Scientist: The target is a DUF3800 domain-containing protein from Pseudonocardiaceae.

Target sequence: MHMFVDESERGSYLLAATLLPPHSLHLTRTAMREMLPAGCRRLHFKTERDSSRRLIASKLVRSGHPAYVYQGRGPSELVRAILLERLVTDAIDNGVTRLVLDSRDATANSRDRQTIGVHTKAHAAGLIYEHIESWTEPALWISDAVAWCHGAGGDWKRRISPMVAAVTDIGTAKSAKPRQRPSGRAPGLTSSP

Starting minibinder: MREFELTFDDIASSETVAASALLIAARYVIRNGYEVVAAEIRRHRDGRLSVAVIYRRRRRRRR

In silico complex, binder last:
Amino acid sequence: MHMFVDESERGSYLLAATLLPPHSLHLTRTAMREMLPAGCRRLHFKTERDSSRRLIASKLVRSGHPAYVYQGRGPSELVRAILLERLVTDAIDNGVTRLVLDSRDATANSRDRQTIGVHTKAHAAGLIYEHIESWTEPALWISDAVAWCHGAGGDWKRRISPMVAAVTDIGTAKSAKPRQRPSGRAPGLTSSP
Amino acid sequence: MREFELTFDDIASSETVAASALLIAARYVIRNGYEVVAAEIRRHRDGRLSVAVIYRRRRRRRR
Repeated sequence: MHMFVDESERGSYLLAATLLPPHSLHLTRTAMREMLPAGCRRLHFKTERDSSRRLIASKLVRSGHPAYVYQGRGPSELVRAILLERLVTDAIDNGVTRLVLDSRDATANSRDRQTIGVHTKAHAAGLIYEHIESWTEPALWISDAVAWCHGAGGDWKRRISPMVAAVTDIGTAKSAKPRQRPSGRAPGLTSSP
Repeated sequence: MREFELTFDDIASSETVAASALLIAARYVIRNGYEVVAAEIRRHRDGRLSVAVIYRRRRRRRR
């Protein structure tokens, strides 16, 4: 199995992961390219009109490919690292052999490699992972759509929910006052690594 | 002496997952210039595990 991951950051930090069998990748990529607007290099749900979003979401739900959502609140670097560790664990347990992450900047991508590089299950399973620019991999556009719809909430979350097999919520990273001697100092200073 | 605590309350159902999250949180704290004082895995009544990293400013001179 291959897994394709994209992020969304609104109120919560969110990773959406779409699970695809390798034998369906060609047809899936073709289907996604057919929905690509003229003059665009990638399908990006944030910039689509609502009528297009509804049509695309309906087609994705009918495709039958499951998606998994991982979310939390707190400093983005910290939250992503914890969500990604959990996502990789679940991926291995679901027979994923290749993980594709939406490429960000070099520093962000390096942090992902550090998280996965020390992951005991990923190392033992020989997980192959790579950062790919989204315009070169249409399968990432599925995860983009899922992340946007789930993050938008309301009707959009309801529309995409039939393909969302699980949601993992790690809650909020809390910057706490000192134990036994509560400080009057602002938590922002202490939570601001 | 001023100590602060970074916590996640609903992080894990297994010690392996909690340990991984604790390591990630501790590295985050260190990367941001703090000193780790303690690191804890906390067990809740329902069997869920959470993690806490207790940290403080480094005692060195300003960089």

The structures here are computed models, so every effect on binding is a prediction, not a measurement.

What happens with V to L at binder position 17? That valine, in the first helix, rests against target R86.

Colleague: The mutation is predicted to be strongly beneficial, and this mutant becomes the incumbent. Leucine keeps R86 and also reaches target I170, probably because its longer nonpolar side chain spans the gap. The pose shifts, and binder D10 gains a backbone hydrogen bond with target G171.

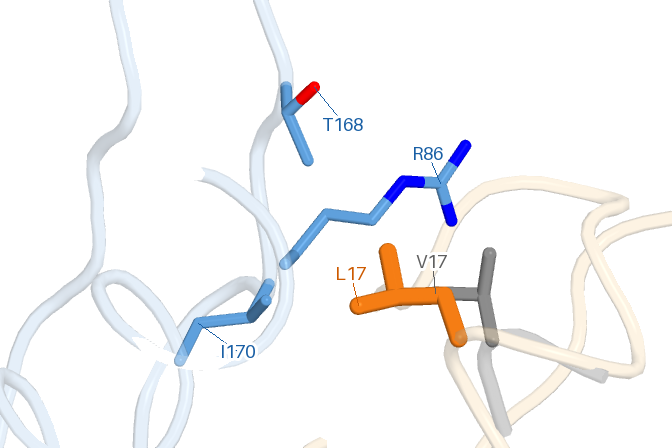
V to L at position 17 near target R86, T168 and I170, with the old binder overlaid on the new pose, the old side chain gray, the new one orange and target residues blue. The close-ups each come from a single predicted structure, whose polar contacts are dashed; the text counts only contacts that most of the models share.

Scientist: And I to V at position 24, where the helix meets target A81, I82 and E85?

Colleague: That is predicted to be strongly deleterious, so I24 stays. Valine still touches A81 and I82 but loses E85. The pose moves, and binder F8 leaves target L78. Isoleucine's extra carbon seems to help seat the helix.

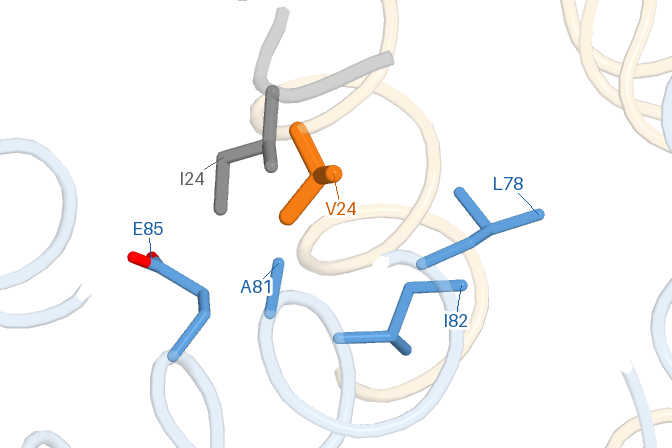
I to V at position 24, with target L78, A81, I82 and E85.

Scientist: Binder S20, a turn away, hydrogen-bonds to target E85. What about S to L there?

Colleague: It is predicted to be strongly deleterious, and we keep serine. Leucine lies against E85 but cannot hydrogen-bond to it, and the binder shifts. Replacing a small hydroxyl partner with nonpolar bulk likely suits the carboxylate poorly.

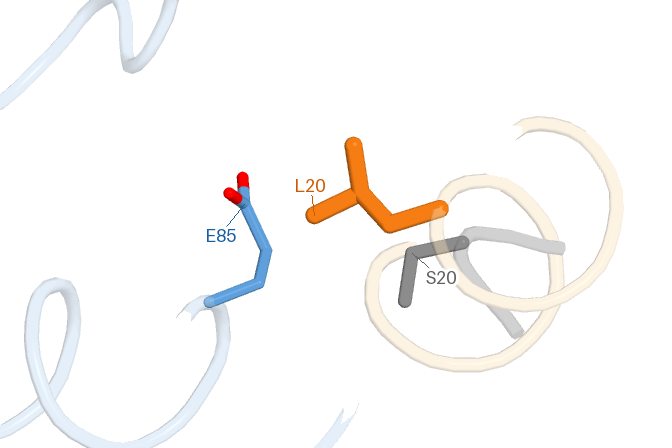
S to L at position 20, with target E85.

Scientist: How does R to P at position 2 fare? This loop arginine has no consistent contact with the target.

Colleague: Proline is predicted to be deleterious and is not carried forward. It makes no lasting contact either, but binder E5 loses target P178 and binder Y55 loses its hydrogen bond to target S175. Proline may constrain the backbone leading into the first strand, though the contacts don't establish that.

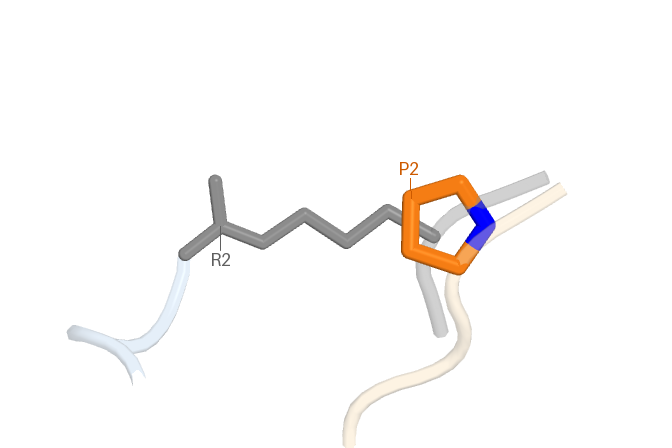
R to P at position 2, with the old binder overlaid on the new pose and no target residue close enough to draw.

Scientist: In that strand, F4 only grazes target A176 and P178. What does F to Y at position 4 do?

Colleague: The effect is predicted to be neutral, so phenylalanine remains. Tyrosine brushes the same residues, and its hydroxyl apparently finds no partner. Binder R31 loses a salt bridge to target E77, without an evident overall cost.

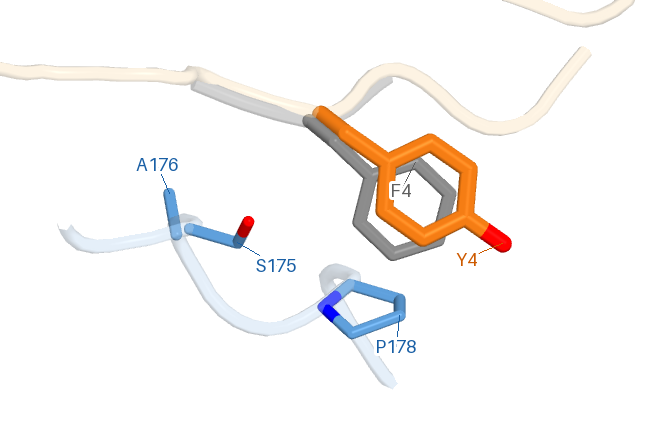
F to Y at position 4, with target S175, A176 and P178.

Scientist: What about Y to E at position 55? This tyrosine in the third strand hydrogen-bonds to target S175.

Colleague: That mutation is predicted to be strongly deleterious, and Y55 stays. Glutamate holds no steady contact, the pose changes, and the backbone bonds from binder E5 to target A176 and binder T7 to target K174 disappear. The ring's reach and bulk may help keep those strands aligned.

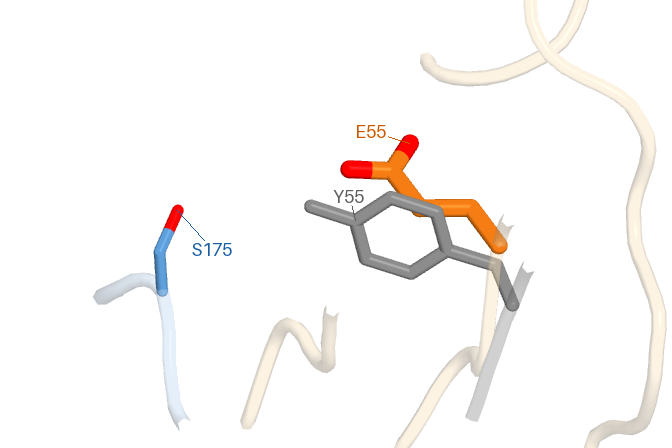
Y to E at position 55, with target S175.

Scientist: Binder A12, in the loop before the helix, just brushes target D169. And A to P there?

Colleague: It is predicted to be beneficial, giving a new incumbent that carries L17 and P12. Proline packs against D169, while binder F8 gains target V79 and T172, and binder D9 lets go of T172. The ring plausibly adds contact surface and stiffens the loop in a useful shape.

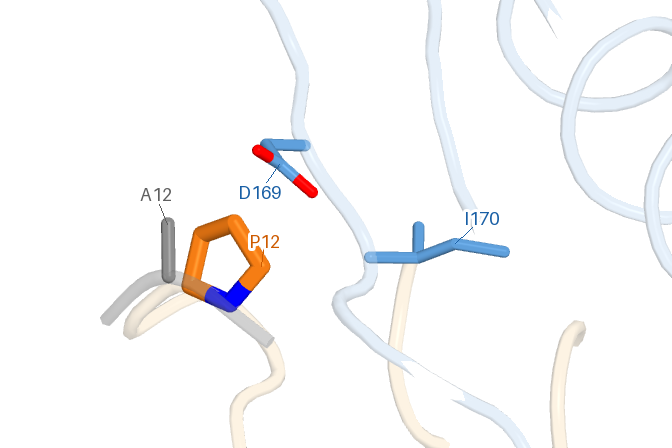
A to P at position 12, with target D169 and I170.

Scientist: How about T to Y at position 7, where the binder's backbone pairs with target K174?

Colleague: Tyrosine is predicted to be deleterious, so we keep threonine. The backbone bond survives and the ring lies against K174, but binder F8 loses target V79. The contacts give no clear explanation; perhaps branched threonine supports the strand better.

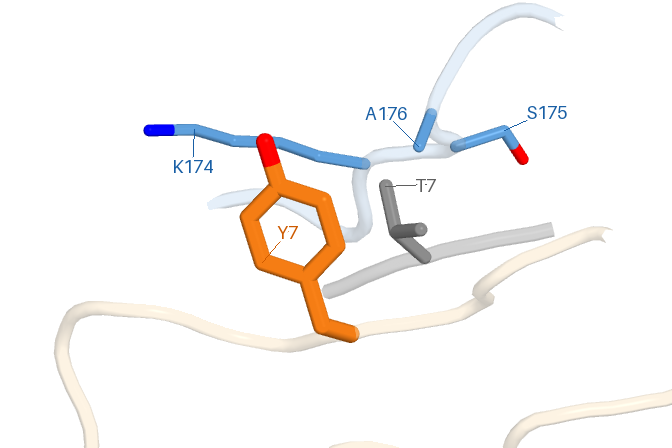
T to Y at position 7, with target K174, S175 and A176.

Scientist: Back at position 17, leucine sits against target R86 and I170. What does L to E do?

Colleague: This is predicted to be strongly deleterious, and leucine stays. Glutamate forms no persistent contact, even with the positive R86. The pose shifts and binder F8 loses target L78, V79 and T172. Taken with valine, this suggests the site rewards nonpolar reach more than opposite charge.

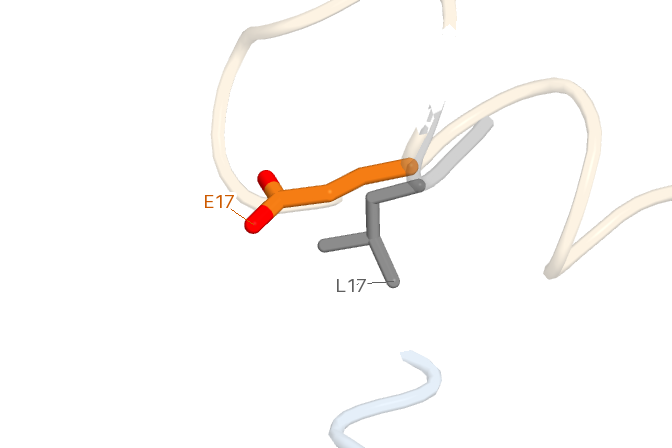
L to E at position 17, with the old binder overlaid on the new pose and no target residue close enough to draw.

Scientist: Binder E3, in the opening loop, leans on target P178. What about E to K at position 3?

Colleague: The reversal is predicted to be strongly deleterious, so E3 remains. The mutant has no reliable modeled placement, leaving no contacts to interpret. Repulsion from nearby target K177 and R179 is one possible cause.

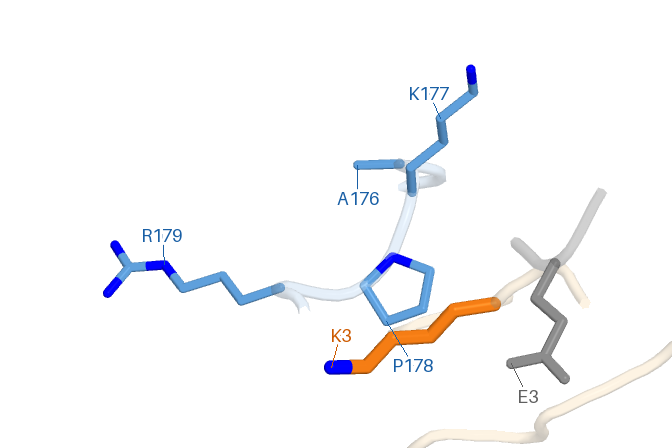
E to K at position 3, overlaid on the earlier design's pose, with target A176, K177, P178 and R179.

Scientist: And A to S at position 25? This helix alanine makes only glancing contact with target L78.

Colleague: Serine is predicted to be beneficial and joins L17 and P12 in the new incumbent. It lightly touches target L78 and I82, while binder F8 loses target V79. No new hydrogen bond to the target appears, so the contacts leave the gain unexplained.

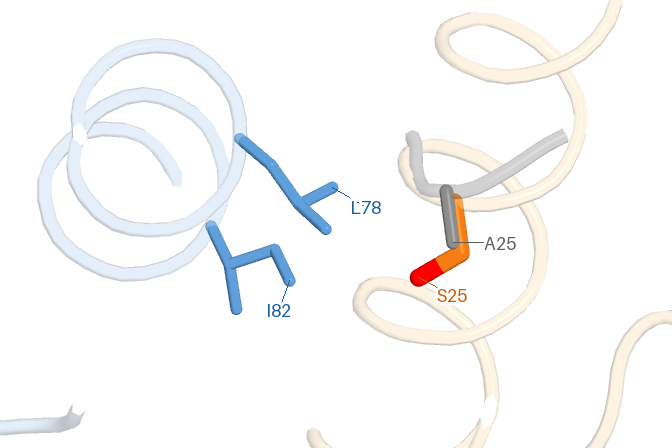
A to S at position 25, with target L78 and I82.

Scientist: Binder E5 pairs its backbone with target A176. How does E to R at position 5 turn out?

Colleague: It is predicted to be neutral, and the incumbent keeps glutamate. Arginine makes the same bond. Because that interaction uses the main chain, the side chain's charge probably matters little.

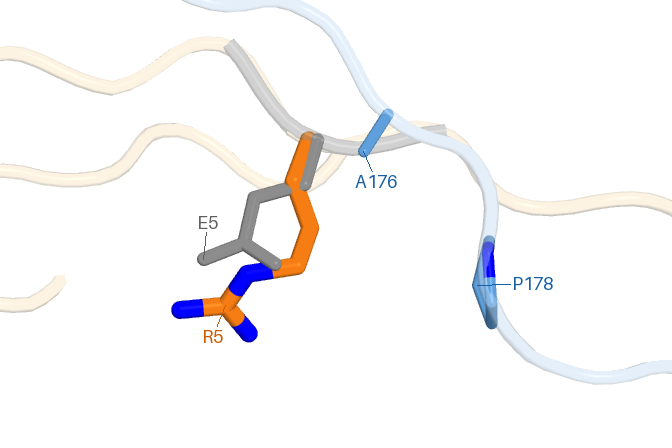
E to R at position 5, with target A176 and P178.

Scientist: What about S to F at position 25, where serine skims target L78 and I82?

Colleague: Phenylalanine is predicted to be strongly deleterious, so serine stays. No trustworthy pose emerges. Since alanine and serine both fit, the likely problem is too little room for a ring, even among nonpolar neighbors.

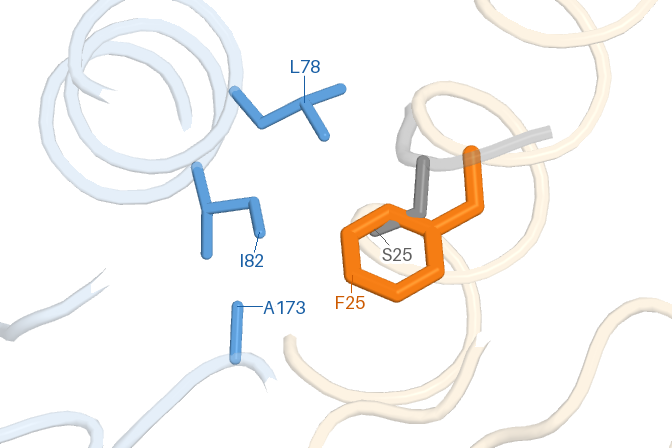
S to F at position 25, with target L78, I82 and A173.

Scientist: Loop residue D10 of the binder lightly touches target D169, I170 and G171. And D to S there?

Colleague: That change is predicted to be neutral and is not kept. Serine grazes the same residues. Binder D9 gains a salt bridge with target K174 and binder R48 bonds to the backbone of target D169, while binder Y55 loses its bond to target S175. These shifts may offset one another.

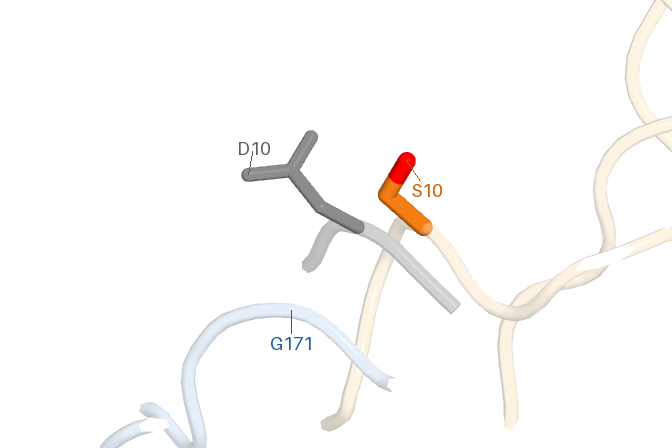
D to S at position 10, with target G171.

Scientist: What does F to V at position 8 do? This strand residue nestles among target L78, I82, I170, T172 and A173.

Colleague: It is predicted to be strongly deleterious, and F8 remains. Valine reaches only A173, and binder Y28 loses target P75. The ring appears to fill a largely nonpolar pocket between the target's helix and loop, which valine is too small to occupy.

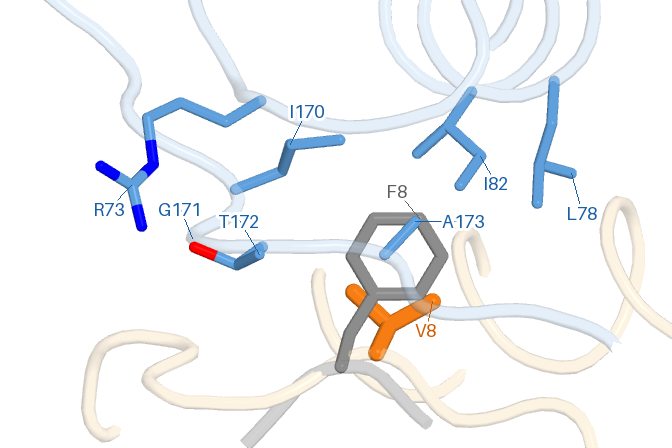
F to V at position 8, with target R73, L78, I82, I170, G171, T172 and A173.

Scientist: And I to V at position 54, a third-strand residue with no regular target contact?

Colleague: The swap is predicted to be neutral, so isoleucine stays. Valine just grazes target P178. Both are branched, nonpolar residues suited to strands, which likely makes them interchangeable here.

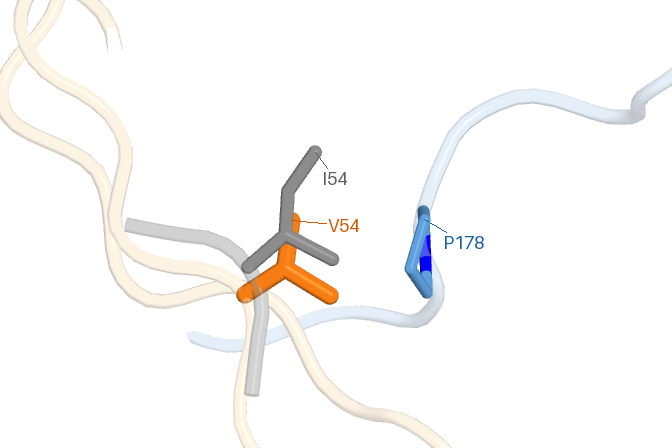
I to V at position 54, with target P178.

Scientist: Which design comes out best overall?

Colleague: The incumbent with V to L at position 17, A to P at 12 and A to S at 25. It is predicted to bind much better than the starting design, with a confidently modeled interface.

Final sequence: MREFELTFDDIPSSETLAASALLISARYVIRNGYEVVAAEIRRHRDGRLSVAVIYRRRRRRRR

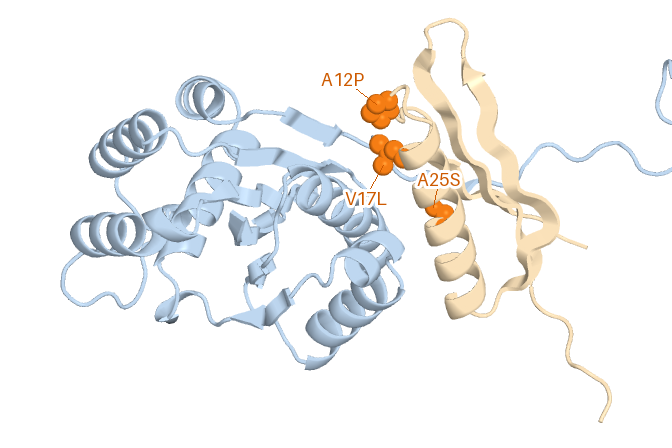
The final complex, with the target pale blue, the binder pale orange and side chains that differ from the start as orange spheres.

Scientist: What does this target want from a binder?

Colleague: The predictions favor a strand paired with the target's backbone, alongside a helix lying against the target's helix. Binder positions 5 and 7 pair with target A176 and K174. Position 5 accepts either charge, while 7 prefers threonine to tyrosine. Tyrosine at 55, bonded to target S175, seems to support that pairing.

The nonpolar contacts call for a large ring at binder position 8 against target L78, I82 and I170, leucine at 17 against target R86 and I170, and isoleucine at 24 against target A81, I82 and E85. The models also favor serine at 20 to bond with target E85, proline at 12 beside target D169, and a small residue at 25, with serine ahead of alanine. Binder Y28 and R31 meet target E77 in the final model, but neither is mutated here. Positions 4, 10 and 54 tolerate the modest swaps tried.

The predictions argue against shrinking positions 8 or 24, adding bulk at 20 or 25, and placing glutamate at 17 or 55, lysine at 3 or proline at 2.